Nanobody variants against cutinase

The target was cutinase, with this sequence: MFFSKFVSIATVLVASGQALPSLEERQSGCPPIHIFGARETTASPGFGTAGVFINLIVGAYPSATTEAINYPATGGDSYGSSMRTGVANIANQINSFNQRCPQAKLVVVGYSQGAQISDNAICGGGDPNQGLTDTRALLTSAAGTAVKAIILAGNPRNSPAEKSVFGYGSCNAQGFSPRPAGFSCSTFAARIRSYCDAADPYCCTGNDAAAHQAYGRIYGQNALAFVKSKLG

The starting nanobody, numbered sequentially rather than by an antibody scheme, was: QLQLQESGPGLVKPSETLSLTCTVSGGSVSNVLFQWSWIRQPPGKGLEWIGHINFNGITNYNPSLKNRVTISVDTSKNQFSLKLSSVTAADTAVYYCARTDMFSLEIDSRGQGTLVTVSS

Co-folded model of the target and the binder:
């Protein structure tokens, strides 16, 4: 048996039009902002290096909640199957969260393989080098409207075409699974910022693996400013 | 099943160029997820990394060998190769070709090795 019994307390505190959150808001369990994080290849389950960006965002929005994308994040011969599983799982997790909490603003942070799964799920178009033949963009219309900002770092999909749409950084070449000429992602392009520097060997053609790990430190404040501009 | 096999002369004269080829079967030298590496083991010593070539053709070499090493790929034959110029007796070793996971940087497959002796 559940009551409006808690209403008594609310009536006492109803400075209402203004100050105190209602009992319903405090009891809803839905955050105003929810942040999905997709980690890099070989990172332990959790956020991996995407966590650097996520921590900055949570620092600015302390009421935000976070969710790691559940996927293998494996390399080697299993990279393709890991990536394809990640594409399905990020879409399912974002869509399911939107169904449960339709008023929440959503933020996506993807790093390395995590950026690739986010790019593929959100923008569609397939990824034939990694065996993704499904070309659909996978977010529902409602979930897609709720996603306000997308941060990608070290994205293997990087290419001149993708950079022209939402890229940032010093890379003018491409990653190991590049987006083709004609790429657009028009529904989401204004909400994506993708960081890739020339020295990175995975999203570009450099040979400095440390550059691949440094995006949170180098671009964290730029990414935070971008996310703030999209969250309102 | 991925296999790597070294081939080339087992005897090289001092000051000449050591030239080895690695033939890859059950996989592709164009696979973007891997690096194609050469390593060697001199008699009584540990393994020494010589260098590798990435999926995009970029090479990295051991600094102590850098001026003498060339690694290249022949995609039409599914092979990659090593040239080591100006050899001395110190270059006598068992030479291995290997596939390296570009993320973990660990060898996940290796040839059986071929002994190259530098001797007049």
């Amino acid at each position: 048996m559940f009551f409006s019994k808690f209403v008594s307390i609310a009536t006492v505190l109803v400075a209402s039009g203004q100050a105190l959150p209602s009992l319903e808001e405090r009891q809803s369990g839905c955050p105003p902002i929810h942040i999905f994080g997709a980690r890099e290849t070989t990172a332990s389950p959790g956020f991996g290096t995407a966590g650097v960006f996520i921590n900055l965002i949570v620092g600015a929005y302390p009421s935000a909640t976070t969710e790691a994308i559940n996927y293998p994040a494996t390399g080697g011969d299993s990279y393709g199957s890991s990536m394809r599983t990640g594409v399905a799982n990020i879409a399912n997790q974002i869509n399911s969260f939107n169904q449960r909490c339709p008023q929440a603003k959503l933020v996506v942070v993807g790093y390395s393989q995590g950026a690739q799964i986010s790019d593929n799920a959100i923008c569609g178009g397939g990824d034939p080098n990694q065996g993704l033949t499904d070309t659909r963009a996978l977010l529902t219309s409602a979930a897609g409207t709720a996603v306000k900002a997308i941060i990608l770092a070290g994205n293997p999909r990087n290419s001149p075409a993708e950079k022209s749409v939402f890229g940032y950084g010093s890379c003018n070449a491409q990653g190991f699974s590049p987006r083709p000429a004609g790429f657009s992602c028009s529904t989401f392009a204004a909400r994506i910022r993708s960081y890739c520097d020339a020295a990175d060997p995975y999203c570009c053609t450099g040979n400095d693996a440390a550059a691949h790990q440094a995006y949170g430190r180098i671009y964290g404040q730029n990414a935070l400013a971008f996310v703030k501009s999209k969250l309102g | 099943q991925l296999q790597l096999q070294e081939s080339g002369p087992g005897l090289v004269k001092p000051s000449e160029t050591l030239s080895l080829t690695c033939t890859v079967s059950g996989g592709s030298v164009s696979n973007v997820l891997f690096q194609w590496s050469w390593i060697r083991q001199p008699p009584g010593k540990g393994l020494e990394w010589i260098g590798h070539i990435n999926f995009n053709g970029i090479t990295n070499y051991n600094p102590s060998l850098k001026n003498r090493v060339t690694i290249s790929v022949d995609t039409s034959k599914n092979q990659f190769s090593l040239k080591l110029s100006s050899v001395t007796a110190a270059d006598t070793a068992v030479y291995y070709c290997a596939r390296t996971d570009m993320f973990s940087l660990e060898i996940d497959s290796r040839g059986q090795g071929t002994l190259v002796t530098v001797s007049s």

All structures and effects on binding described here were computed, and none was tested by experiment.

With M102Y in place, the binder was predicted to fall far short of the starting design. M102, in CDR3, had rested against target Y202 and hydrogen-bonded to it through its own backbone. The tyrosine mutant could not be placed reliably on the target, so a poor fit of the rigid ring was only a possible explanation.

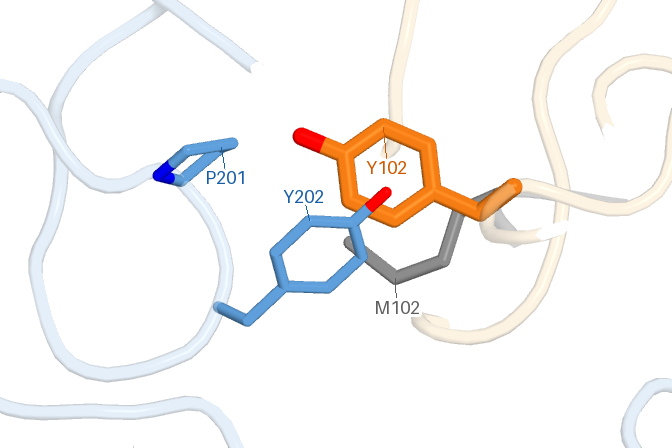
M102Y near target P201 and Y202, with the old side chain in gray, the new one in orange and target residues in blue. Throughout, dashed lines are the polar contacts of just the one model drawn; the discussion ignores those that don't recur across predictions.

The modelling suggested that Q35Y, in CDR1, enhanced recognition of the target, and this mutant became the current lead. The glutamine had made no lasting contact, and the tyrosine only grazed target P201. However, binder M102 gained contact with target F176, and binder F103 with target G75, so the ring may have helped by settling CDR3.

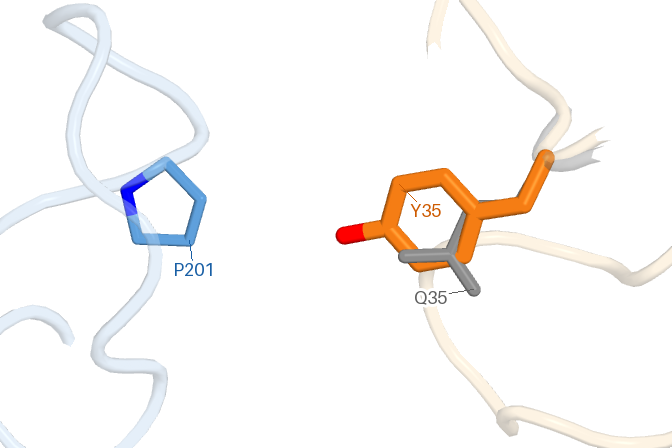
Q35Y shown with target P201.

D101L, in CDR3, was expected to weaken the complex severely. In the current lead the aspartate only brushed target G75 and G76, though it had hydrogen-bonded to the G76 backbone in the starting design. With leucine, no dependable binding arrangement emerged. A small polar side chain may have been needed beside that backbone, or to shape CDR3 itself.

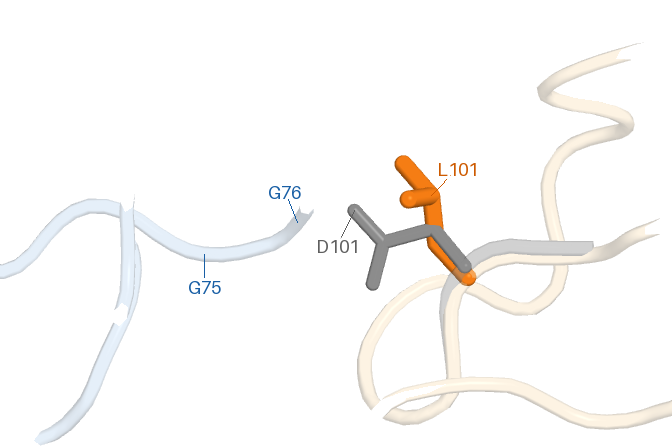
D101L shown with target G75 and G76.

The L33Y form of the binder was predicted to grip the target less tightly than the current lead. This CDR1 leucine had lain against target Y79 and F176. Tyrosine kept Y79 but traded F176 for target G75 and G76, while binder F103 lost its contact with G75. The larger ring seemed to give up a good hydrophobic partner and intrude on a neighbor.

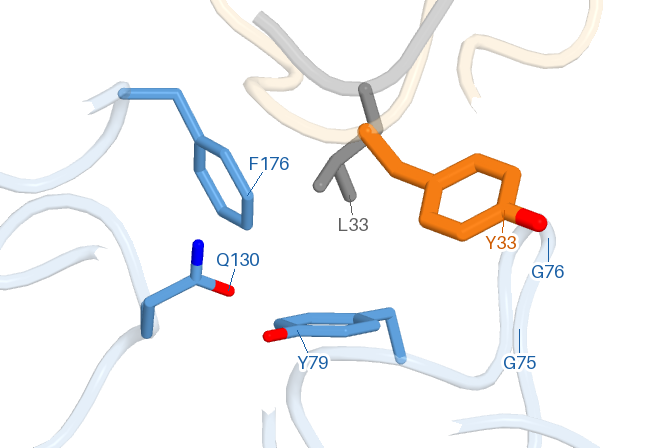
L33Y among target G75, G76, Y79, Q130 and F176.

With L105F in CDR3, the binder outperformed the current lead in the predictions, and the mutation was kept alongside Q35Y. Leucine had found no steady partner, whereas phenylalanine reached A209 on a target helix, and binder D101 regained its hydrogen bond to the target G76 backbone. The longer side chain probably covered a small nonpolar patch that leucine had missed.

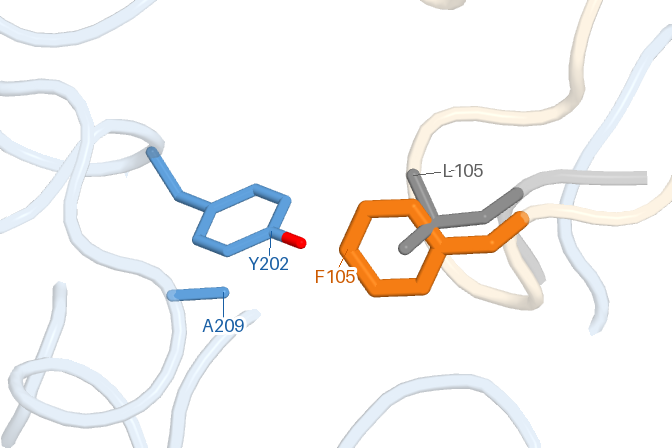
L105F shown with target Y202 and A209.

The model indicated that N56R, in CDR2, improved recognition, so it too joined the current lead. Asparagine had only skimmed target T205. Arginine lay against that threonine and hydrogen-bonded to the backbone of target Q174 and G175. A long side chain tipped with hydrogen-bond donors suits the exposed carbonyls of a loop, which plausibly explained the gain.

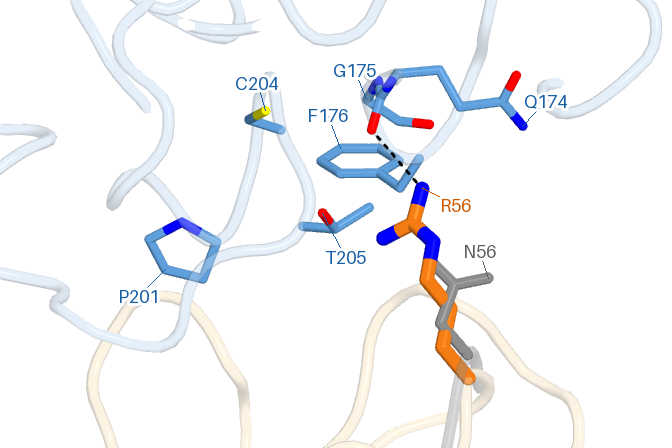
N56R with target Q174, G175, T205 and nearby residues.

Replacing that arginine, in R56Y, was expected to weaken the complex. Tyrosine still hydrogen-bonded to the backbone of target Q174 and G175 and still met T205, and binder M102 even picked up contact with target F176. The contacts therefore did not explain the loss, although arginine's charge or flexibility might have mattered. R56 stayed.

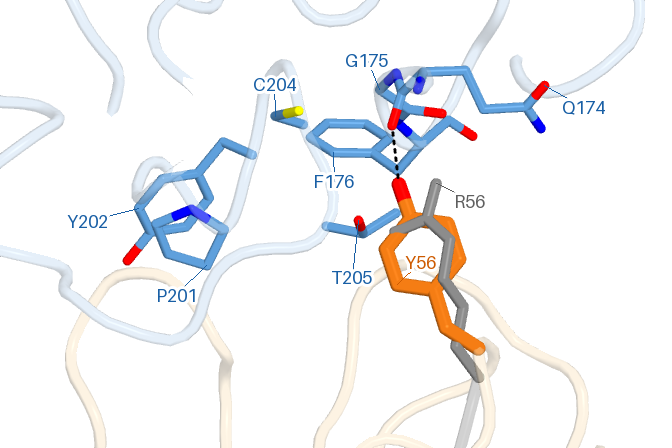
R56Y with target Q174, G175, T205 and nearby residues.

The V32L mutant held the target less tightly than the current lead in the calculations. Valine, in CDR1, had sat against target F176, and leucine preserved that contact while also reaching target N129. The added contact brought no benefit, perhaps because it pushed nonpolar bulk against a polar residue.

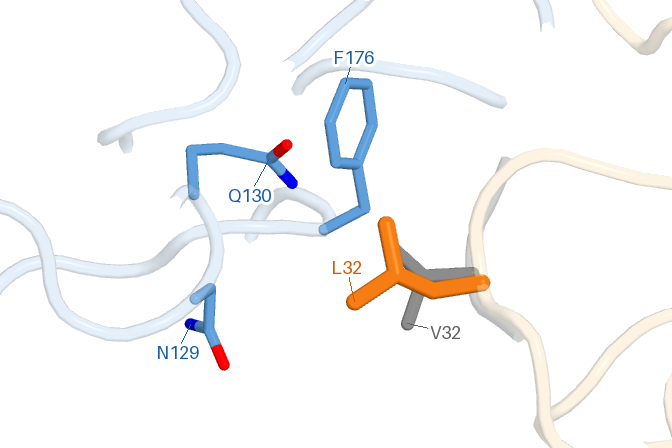
V32L shown with target N129, Q130 and F176.

With M102L in place, the binder was predicted to perform far worse than the current lead. Leucine retained methionine's contact with target Y202 and the backbone hydrogen bond to it, and it also touched target F176, so nothing in the contacts accounted for so large a drop. Taken with M102Y, the result suggested that this site preferred a slender, flexible chain to a branched or aromatic one.

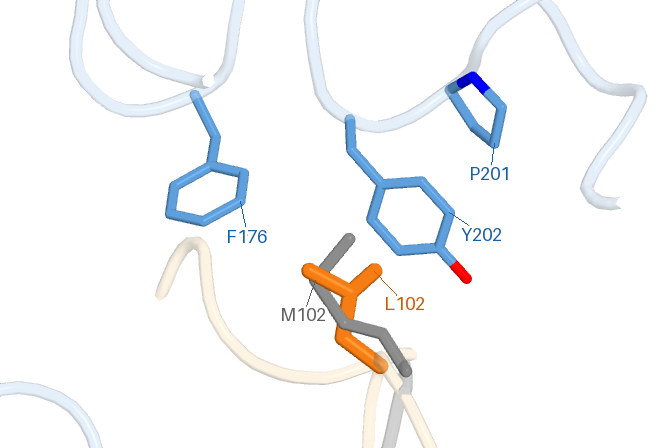
M102L shown with target F176, P201 and Y202.

The modelling suggested that V32A had little effect on recognition, and the current lead kept its valine. Alanine still reached target F176. Elsewhere, the backbone of binder T59 gained a hydrogen bond to target N207, while binder R56 lost its bond to the target Q174 backbone. Position 32 apparently tolerated shrinking better than growing.

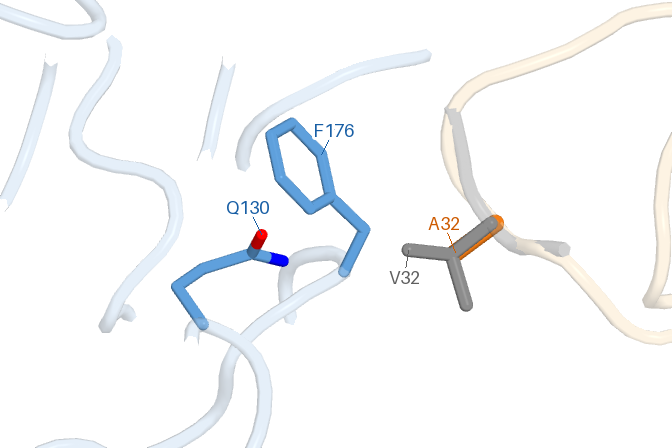
V32A shown with target Q130 and F176.

F105Y was expected to leave the complex about as stable as before, and it was not carried forward. Where phenylalanine had rested on target A209, tyrosine made only glancing contact with A209 and target Y202. Either aromatic ring seemed acceptable here, with no evident benefit from the hydroxyl.

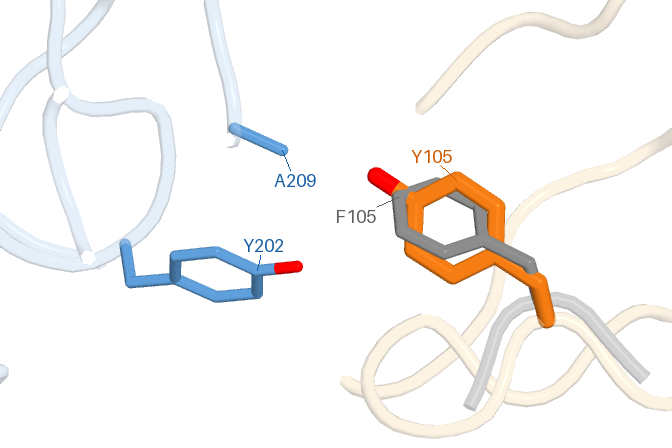
F105Y shown with target Y202 and A209.

The L33G form was predicted to grip the target far less tightly than the current lead. Removing the side chain erased its contacts with target Y79 and F176 and put nothing in their place. Glycine may also have loosened CDR1. Both replacements for L33 lost F176 and both fared worse, which pointed to the value of a leucine spanning the two target rings.

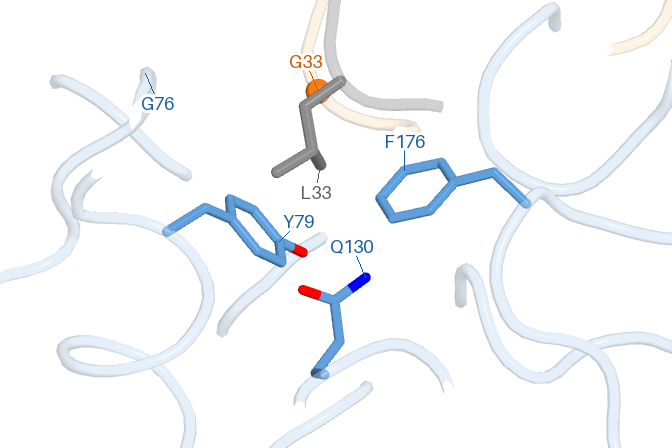
L33G among target G76, Y79, Q130 and F176.

Carrying F103Y, the binder underperformed the current lead in the model. This CDR3 phenylalanine had nestled among target T41, G75, Y79, F176 and Y202. Tyrosine held on to T41, Y79 and Y202 but lost G75 and F176, although binder M102 gained contact with the latter. The largely aromatic pocket probably could not take a hydroxyl without shifting the ring.

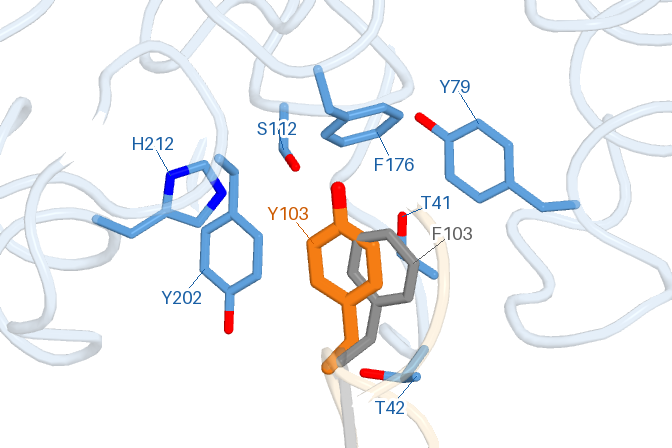
F103Y with target T41, Y79, F176, Y202 and nearby residues.

The calculations suggested that I58R, in CDR2, left recognition essentially unchanged, so isoleucine stayed. It had leaned on target T205, whereas arginine hydrogen-bonded to the T205 backbone and lay against target N207. The backbone of binder T59 also gained a bond to N207. These polar contacts may merely have repaid the lost packing and the cost of stripping water from arginine.

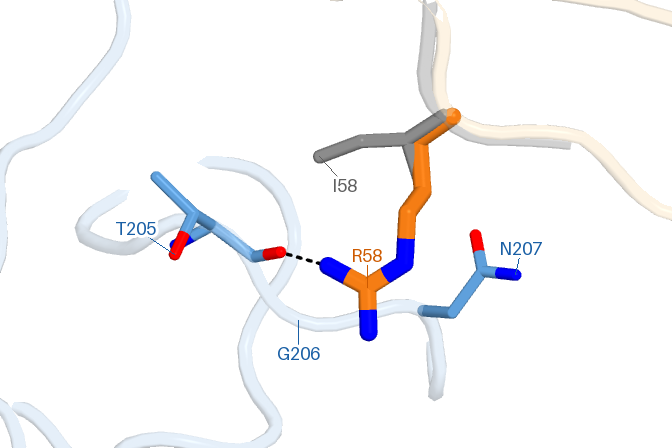
I58R shown with target T205, G206 and N207.

F55V, in CDR2, was expected to strengthen the complex greatly, and this mutant became the current lead. Phenylalanine had touched target F176, while valine made no persistent contact at all. The gains appeared next door, where binder R56 left target T205, settled against target G175 and F176, and added a hydrogen bond to the target P201 backbone. The bulky ring had probably occupied space that the arginine could use better.

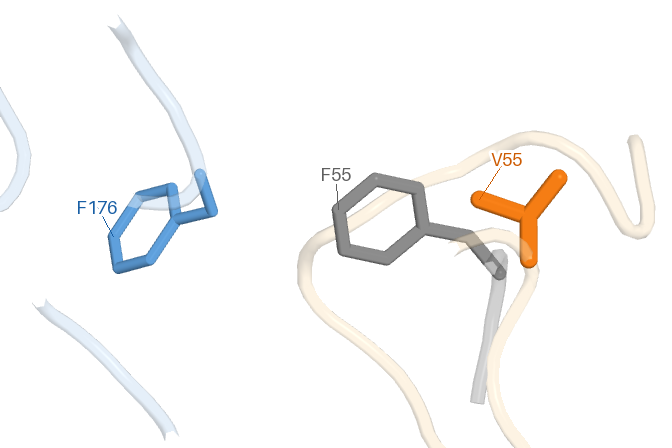
F55V shown with target F176.

The R56S form was predicted to hold the target far less tightly than the current lead, and arginine was retained. It had hydrogen-bonded to the backbone of target Q174, G175, P201 and C204 while lying along G175 and F176. Serine kept none of this, presumably being too short, and binder I58 also lost contact with target P201. The result supported the idea that R56 had become an anchor bridging two target loops.

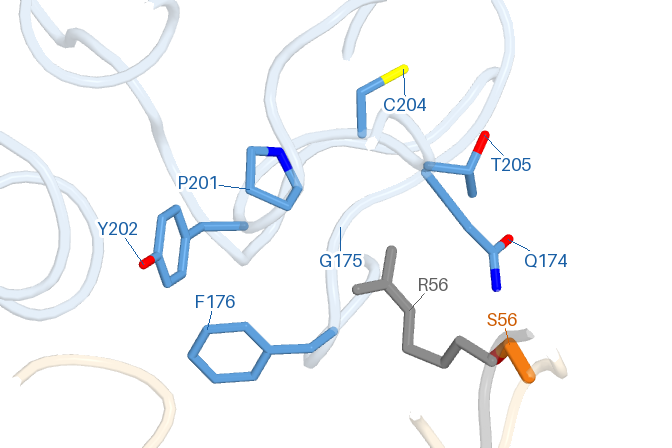
R56S with target Q174, G175, F176, P201, C204 and nearby residues.

The best design overall combined Q35Y, F55V, N56R and L105F, and was predicted to bind far better than the starting design, with a confidently modelled interface. Its sequence was: QLQLQESGPGLVKPSETLSLTCTVSGGSVSNVLFYWSWIRQPPGKGLEWIGHINVRGITNYNPSLKNRVTISVDTSKNQFSLKLSSVTAADTAVYYCARTDMFSFEIDSRGQGTLVTVSS

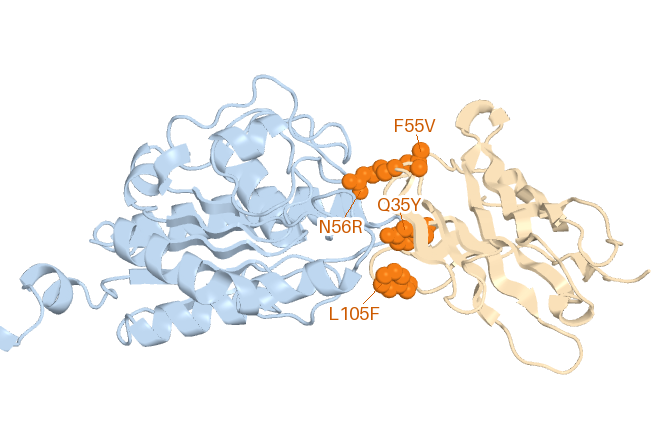
The whole final complex, with the target in pale blue, the binder in pale orange and the side chains that differ from the start as orange spheres.

Taken together, the predictions favored a binder that met the target's aromatic Y79, F176 and Y202 with closely fitted hydrophobic side chains: leucine at binder position 33, methionine at 102 and phenylalanine at 103. They favored arginine at 56 to bond with the backbone of target Q174, G175, P201 and C204, with the smaller valine at 55 apparently leaving it room. An aromatic ring at 105 near target A209 helped, as did tyrosine at 35, perhaps indirectly. Aspartate at 101 suited the backbone around target G76. Nearby, binder F34 lay against target G76 and D77, and binder R99 formed a salt bridge with D77, but neither was varied, so their importance remained untested.

The predictions disfavored tyrosine at binder positions 33, 56, 102 and 103, leucine at 32, 101 and 102, and cutting back the side chain at 33 or 56. There was more freedom at 32, 58 and 105, which accepted alanine, arginine and tyrosine, respectively. Extra contacts alone were a poor guide to predicted binding, which seemed to depend more on side chains that fitted their own sites without crowding their neighbors.